Design review of a minibinder against RuvA

Target, the Holliday junction branch migration complex subunit RuvA from Burkholderia thailandensis: MIGRIAGTLLEKNPPRILVDCNGVGYEVDVPMSTFYNLPHTGEKVVLLTQLIVREDAHLLYGFLTPQERSTFRELLKITGVGARMALAVLSGMSVAELSQAVTLQDAARLTRVPGIGKKTAERLLLELKGKLGADLGPLAGAASPSDHAADILNALLALGYSEKEALAAIKNVPAGTGVSEGIKLSLKALSKA

Starting binder, 63 residues: SAEARRRREADELLRVLQEAAKPTKTPEQLRKIERNVRYIMQFGLDNAQVSRAFVIFAREARQ

The predicted pose of the binder on its target:
Amino acid sequence: MIGRIAGTLLEKNPPRILVDCNGVGYEVDVPMSTFYNLPHTGEKVVLLTQLIVREDAHLLYGFLTPQERSTFRELLKITGVGARMALAVLSGMSVAELSQAVTLQDAARLTRVPGIGKKTAERLLLELKGKLGADLGPLAGAASPSDHAADILNALLALGYSEKEALAAIKNVPAGTGVSEGIKLSLKALSKA
Amino acid sequence: SAEARRRREADELLRVLQEAAKPTKTPEQLRKIERNVRYIMQFGLDNAQVSRAFVIFAREARQ
């Protein structure tokens, strides 16, 4: 049983990552809740893991927190829920969001996850009731109250624009504009320069 | 619908990433970036997550 790996993050091809652990490259599938919090490629990472052995494969799943792994394991206990569906649940919402959905019995939230229909959502709510722990945690760890400018700036810098160019472009973006639209508007401004 | 909106958002970000990609990127490398973007965008991203995903793939496209 492989329960933990520590190594250098070599590749990100979601849901799969490649981690080099002293010369052994592990292919690890991670939920998006873990994926968004991974370091850059080339940096060190520590993952808690769950190995699933099938007749035709050894599949390794990875998580940044014990709560993510324990939630994955609880999902696997549910009839009709395999590893891919459990991964999809934790890719469509955080553990905290899932725990809230279970507490509120919010089936509609679960059906927003790709591949989860109404029947499956209702089964998840029933089977997870009382299983996800008492601490819901803050939903938000809310990173920024409403300011998207830094997120847009980071995107423009990643495209190779200078900070001066990117800041000038962002001035033309209305306050409260979402990141995707803000990037689009900024690039339009930059193409006219 | 929500799925159609997610797809349009992914298409727009992909267009940006493809135009920013280094000329040395092979068609296979570009298809890999496209697959990865579409996989992530299907889960409905908030604004911080959109930025994180975009930075990851912009760096890969310009690597």

The binder's three helices all reach the site. From helix 2, Y39, I40 and F43 cover a largely nonpolar target surface that includes P14, P15, M32, F35, Y36 and P114. From helix 3, N47, V50, S51, F54 and V55 meet a helical part of the target around H148, D151, A155, A158, V179 and I183. Helix 1 places V16 against target L159 and L187, and makes polar contacts with target S180 and K184.

Every structure and binding outcome here comes from computation, and none from measurement. Each design mutates the best binder so far, called the baseline, which at first is the starting sequence.

1. The model suggests that V50L leaves affinity for the target lower than before. In the baseline, V50 on helix 3 rests against target V179, but with leucine the binder cannot be placed reliably. Both side chains are hydrophobic, so the likely difficulty is leucine's greater length and different branching. V50 stays.

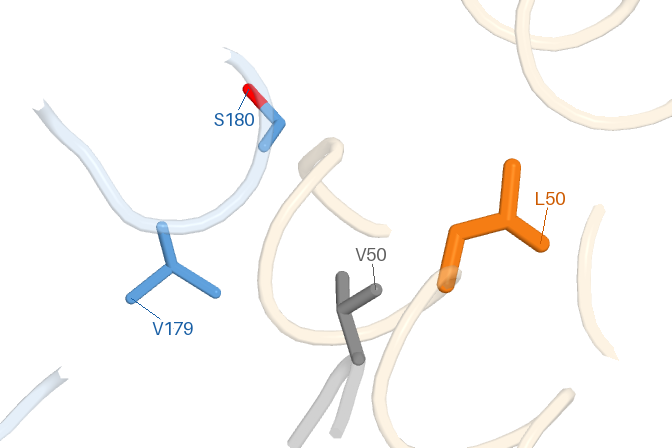
V50L beside target V179 and S180, with the old side chain in gray, the new one in orange and target residues in blue. The close-ups each come from a single predicted structure, whose polar contacts are dashed; the description keeps to bonds found in a majority of the models.

2. Relative to the baseline, R6A is predicted to leave complex formation unaffected. R6 on helix 1 only grazes target R112, a residue of like charge, and alanine makes no lasting contact. Elsewhere, binder R59 loses its hydrogen bond and packing with target H40. Neither arginine's contacts appear to contribute much, and the mutation is not kept.

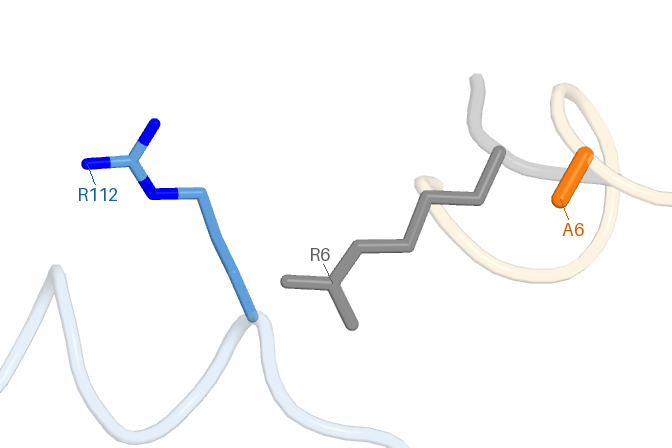
R6A, shown with target R112.

3. As a result of K32R/L45A, predicted affinity is neither gained nor lost. K32 on helix 2 packs and hydrogen-bonds with target N13, which arginine hardly reaches. L45, in the loop before helix 3, leans on target Y36, and alanine gives up that contact. Both interactions seem dispensable in this pose. The baseline is unchanged.

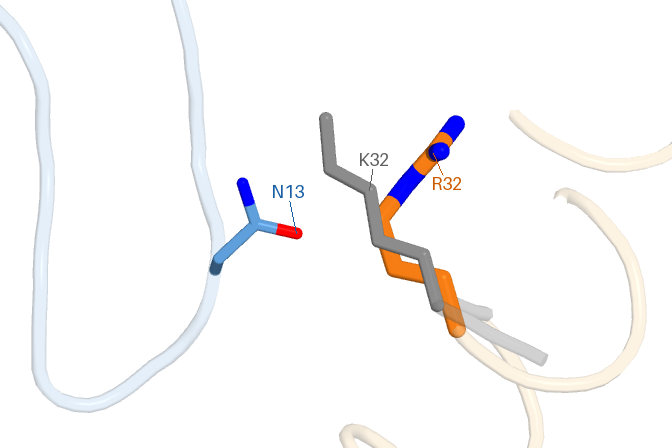
K32R, shown with target N13.

4. Following F43L/F54V, the target is expected to be bound worse than by the baseline. F43 on helix 2 lies against target M32, A88, S91, G92 and P114, while F54 on helix 3 covers target A155, L159 and I183. The mutant has no dependable pose. Smaller aliphatic side chains probably leave space unfilled where the rings sat, though the loss cannot be assigned to either position. Both phenylalanines stay.

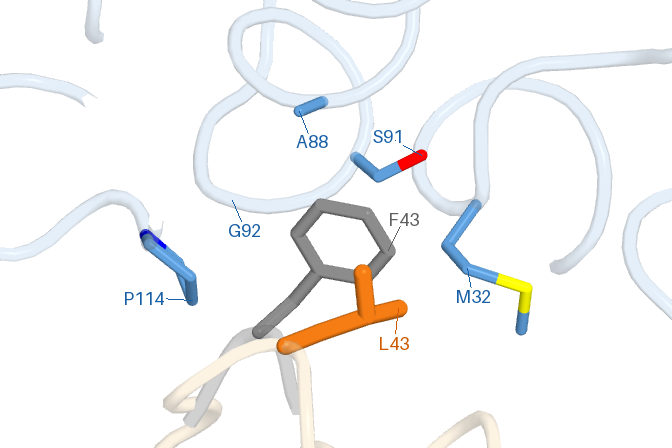
F43L among target M32, A88, S91, G92 and P114.

5. Carrying N36I/R52L, the binder is modelled as impaired in binding relative to the baseline. N36 on helix 2 hydrogen-bonds to target N13 and touches target P14, and R52 on helix 3 hydrogen-bonds to the backbone of target Y36. Neither replacement side chain can form such a bond, which may be why the binder's placement becomes uncertain. The pair is dropped.

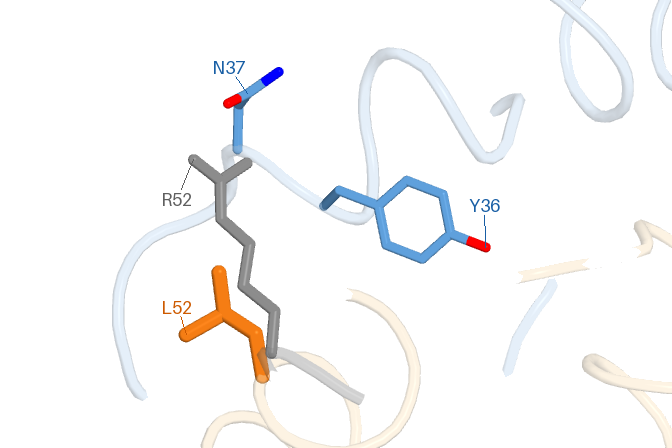
R52L laid onto the earlier design's pose, near target Y36 and N37.

6. The model suggests that N47K lowers affinity for the target. N47, early in helix 3, fits against target H148, G178 and V179, with hydrogen bonds to the histidine and to the valine's backbone. Lysine yields no trustworthy arrangement of the complex. A short amide can both donate and accept hydrogen bonds, and a long, charged donor is probably a poor substitute here. N47 stays.

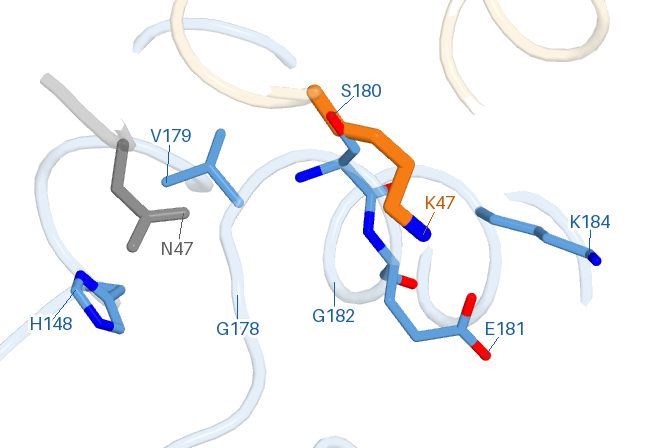
N47K laid onto the earlier design's pose, near target H148, G178, V179 and K184.

7. Relative to the baseline, S51V is predicted to favor complex formation strongly. S51 on helix 3 touches target D151 and hydrogen-bonds to its backbone. Valine gives up that bond but packs against both D151 and V179 of the target, suggesting that a compact nonpolar group suits this spot better than a hydroxyl. The pose also shifts: binder L45 meets target S180, and binder R62 meets target G160. The gain comes despite losing the salt bridge from binder E12 to target K184, the contact of binder F43 with target A88, and the hydrogen bond from binder R59 to target H40. This design becomes the baseline.

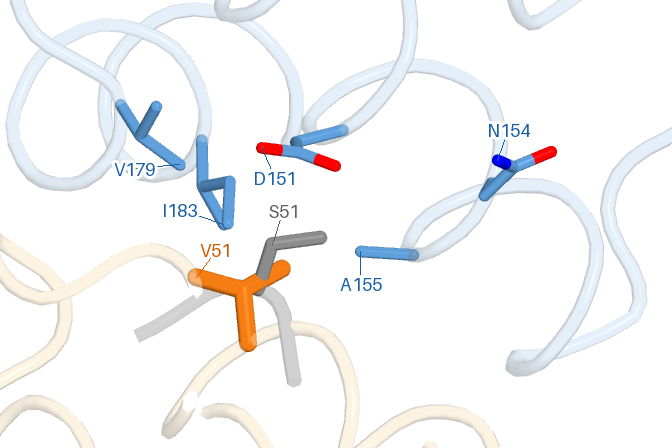
S51V among target D151, N154, A155, V179 and I183.

8. As a result of I40P/V51S, a great deal of predicted affinity is lost. I40 on helix 2 sits against target P14 and M32, and binder V51 against target D151 and V179, but the mutant cannot be positioned with confidence. Serine undoes the previous substitution, which could explain much of the loss. Proline may also distort helix 2, although its effect is not isolated. Neither is kept.

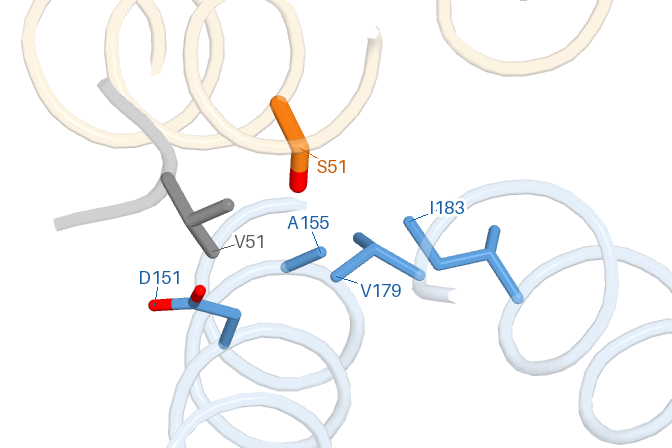
V51S among target D151, A155, V179 and I183.

9. Following K32N/Q49F, the target is expected to be bound about as well as by the baseline. Binder position 32 loses its contact with target N13. On helix 3, Q49 packs only against target Y36, whereas phenylalanine also reaches target M32, S33, M93, S94, A140 and G141. Binder N47 gains hydrogen bonds to the backbone of target S91 and G92, binder F43 trades target G92 for A88, and binder F54 leaves target A155. The wider footprint brings no net benefit, so the baseline stands.

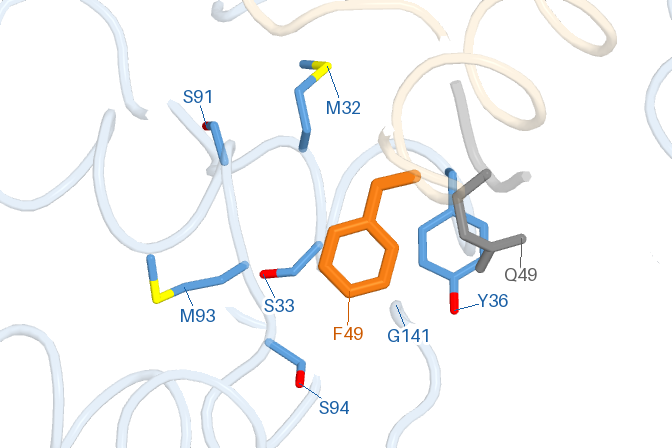
Q49F with target residues including M32, S33, Y36, M93 and S94.

10. Carrying R52Y/R62V, the binder is modelled as severely impaired in binding. In the current baseline, R52 forms a salt bridge with target D151, and R62, near the binder's C terminus, lies along target L159 and G160. No reliable pose emerges for the mutant. Tyrosine cannot supply the positive charge and valine lacks arginine's reach, so either could be responsible. Both arginines stay.

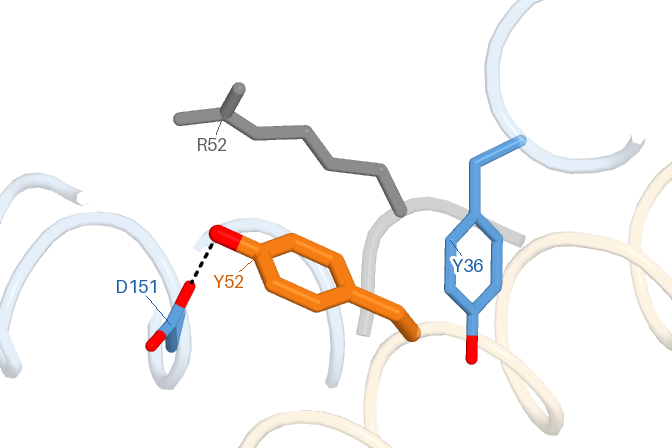
R52Y, shown with target Y36 and D151.

11. The model suggests that R6E/Y39F leaves affinity lower than before. Binder R6 only brushes target R112 and P114, and glutamate forms no steady contact despite its opposite charge. On helix 2, removing the hydroxyl of Y39 preserves packing against target P14 and P15 but loses target M32. Binder F54 also leaves target A155, while binder E60 gains a salt bridge with target K12. The earlier tolerance of R6A points tentatively to Y39F, but glutamate could carry a cost of its own. The pair is dropped.

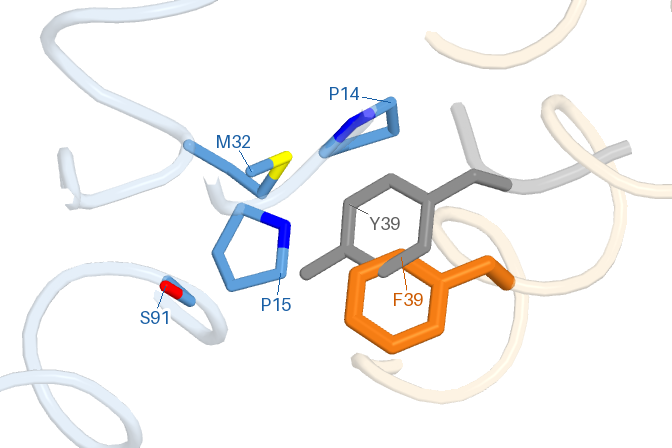
Y39F among target P14, P15, M32 and S91.

12. Relative to the baseline, L13F/F43S is predicted to disfavor complex formation strongly. L13 on helix 1 lightly touches target L159, I183 and L187, while binder F43 is seated against target M32, S91, G92 and P114. The mutant's position on the target is unresolved. Losing the F43 ring is a plausible cause, consistent with design 4, though added bulk at binder position 13 may also interfere. The baseline stands.

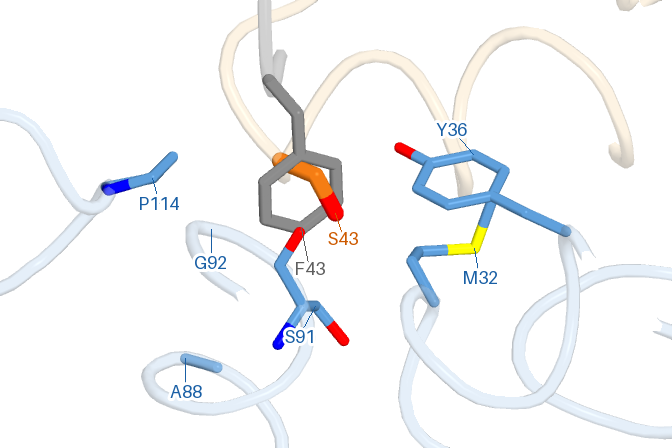
F43S laid onto the earlier design's pose, near target M32, S91, G92 and P114.

13. As a result of Q49V, predicted affinity is lost. Valine keeps the glutamine's contact with target Y36 and adds target M32, and binder F43 regains target A88. These contacts do not explain the decline. As in design 9, more nonpolar contact from this position fails to improve the design, and Q49 stays.

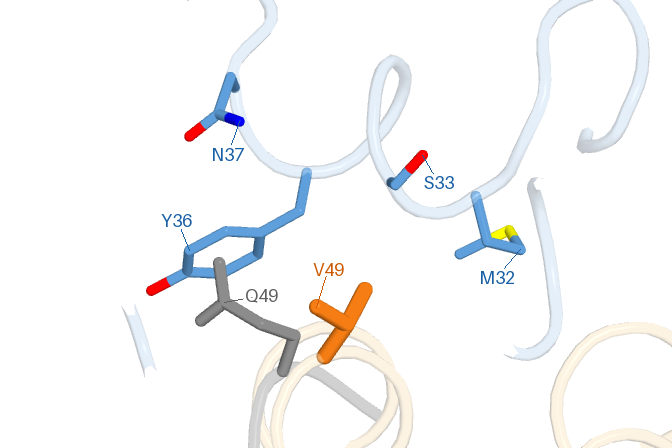
Q49V among target M32, S33, Y36 and N37.

14. Following R52L/R59H, the target is expected to be bound far worse than by the baseline. Leucine removes the charge that pairs with target D151, and histidine replaces a helix 3 arginine that rests on target A158. The model settles on no convincing complex. This is the third design to replace R52 and fare worse, which implicates that arginine, although each carries a second mutation. Neither change is kept.

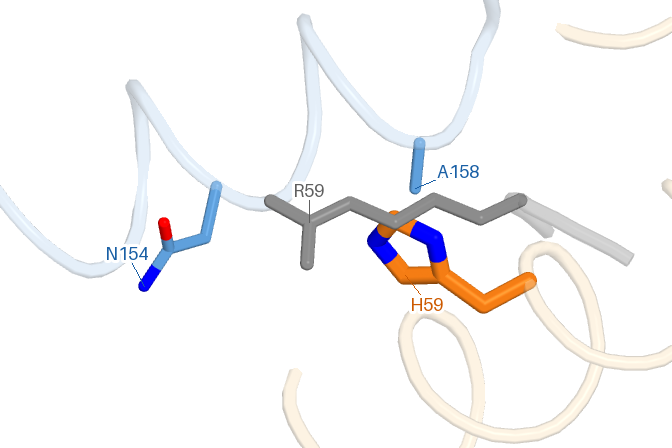
R59H, shown with target N154 and A158.

15. Carrying L45S/V51W, the binder is modelled as impaired in binding. Serine in the binder's loop keeps only a trace of the leucine's contact with target S180. Tryptophan retains target V179 and reaches target S180 and I183, but leaves target D151, while binder A53 gains target F35. The large ring may fit less well than valine, or the lost loop packing may matter. The baseline stands.

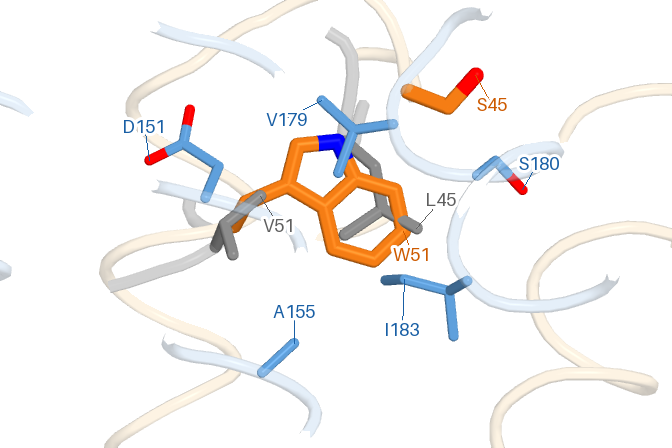
V51W and L45S with target D151, A155, V179, S180 and I183.

16. The model suggests that V51D leaves affinity far lower than before. Valine's packing against target D151 and V179 gives way to a complex with no well-defined pose. Aspartate is close to valine in size, so chemistry is the likely cause: it would put a negative charge beside another carboxylate and against a nonpolar side chain. V51 stays.

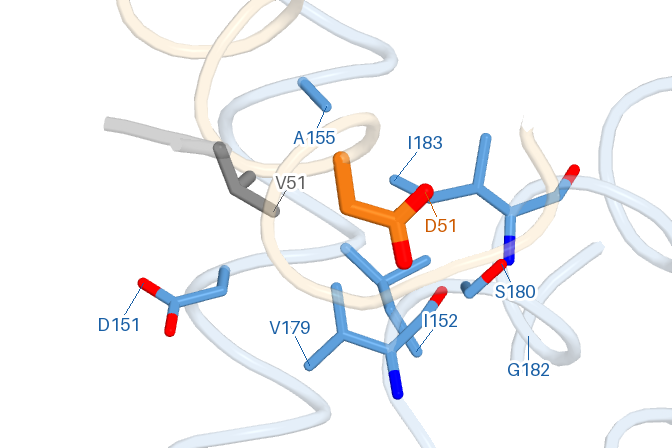
V51D laid onto the earlier design's pose, near target D151, A155, V179 and I183.

17. Relative to the baseline, R35K/I40A is predicted to favor complex formation strongly. Both positions are on helix 2, and position 35 has no steady target contact as either arginine or lysine. Binder I40 presses against target P14 and M32, whereas alanine just grazes target M32 and Y36. The pose shifts and helix 1 engages differently: E12 recovers its salt bridge with target K184, L13 meets target S180, and V16 moves from target L159 to K184. Hydrogen bonds from binder E9 to target S180 and from binder N36 to target N13 disappear. A smaller residue at position 40 may let the binder seat better, but neither mutation is tested alone. Both enter the baseline.

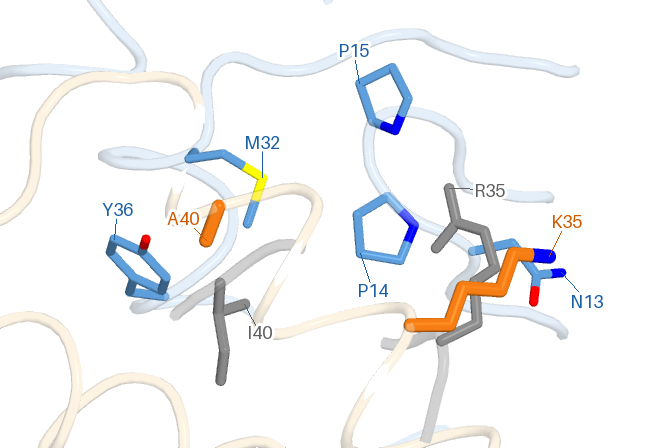
I40A and R35K with target N13, P14, P15, M32 and Y36.

18. As a result of A48S/I56F, predicted affinity is gained. Both positions are on helix 3. A48 only skims target D151 and V179, and serine adds an equally faint contact with target H148. Binder I56 packs against target Y36, while phenylalanine spans target F35 and Y36. Packing among these aromatic rings is a plausible source of the gain, though a contribution from serine cannot be excluded. Both mutations are kept.

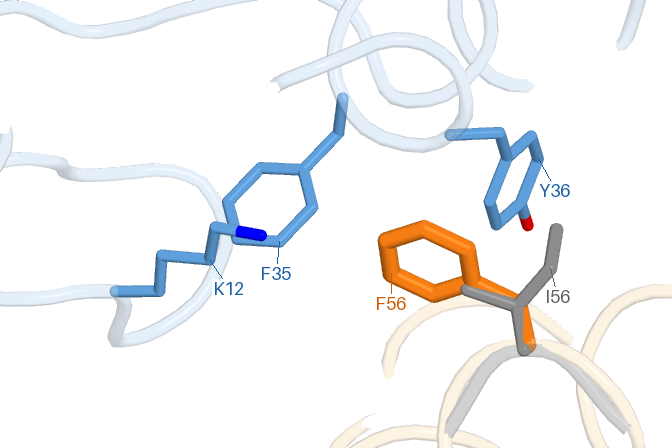
I56F, shown with target K12, F35 and Y36.

The best design overall is design 18, which carries R35K/I40A/A48S/S51V/I56F. It is predicted to bind far better than the starting binder, and its interface is modelled with confidence.

Final sequence: SAEARRRREADELLRVLQEAAKPTKTPEQLRKIEKNVRYAMQFGLDNSQVVRAFVFFAREARQ

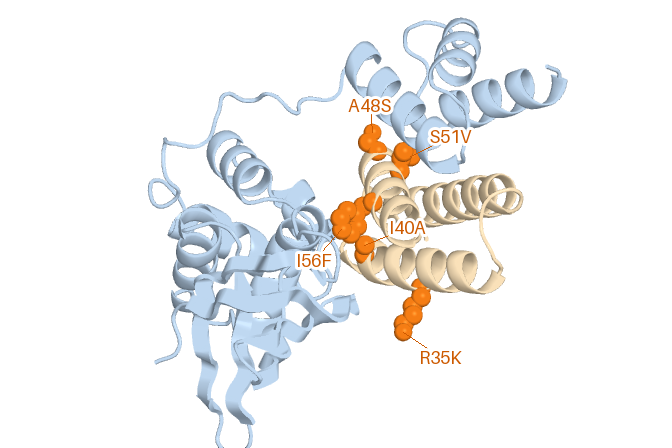
The whole final complex, with the target in pale blue, the binder in pale orange and side chains that differ from the start as orange spheres.

The predictions most clearly favor a compact nonpolar side chain at binder position 51, where valine ends up against target D151, V179 and I183. Serine and aspartate both do much worse there, and tryptophan does worse in a paired change. Next to it, the results support arginine at binder position 52, forming a salt bridge with target D151. Binder F54 and V55 extend this patch over target N154, A155, A158 and L159, and helix 1 adds nonpolar packing through L13, V16, L17 and A20.

Across the target surface formed by P14, P15, M32, F35, Y36 and P114, the predictions favor aromatic side chains, supplied by binder Y39, F43, F56 and F57, with a small residue at binder position 40. This advice rests on paired mutations and, for F57, on modelled contacts alone. The same caution applies to binder E60, which is never mutated but pairs with target K12 and hydrogen-bonds to target H40.

The predictions argue against V50L, N47K and Q49V, each unfavorable alone in the baseline where it is tried. Less directly, they argue against shrinking binder F43 or F54, replacing binder R52, or putting proline at binder position 40. Extra contacts alone are a poor guide on this target: both large predicted gains give up hydrogen bonds and come with a shift in how the binder sits.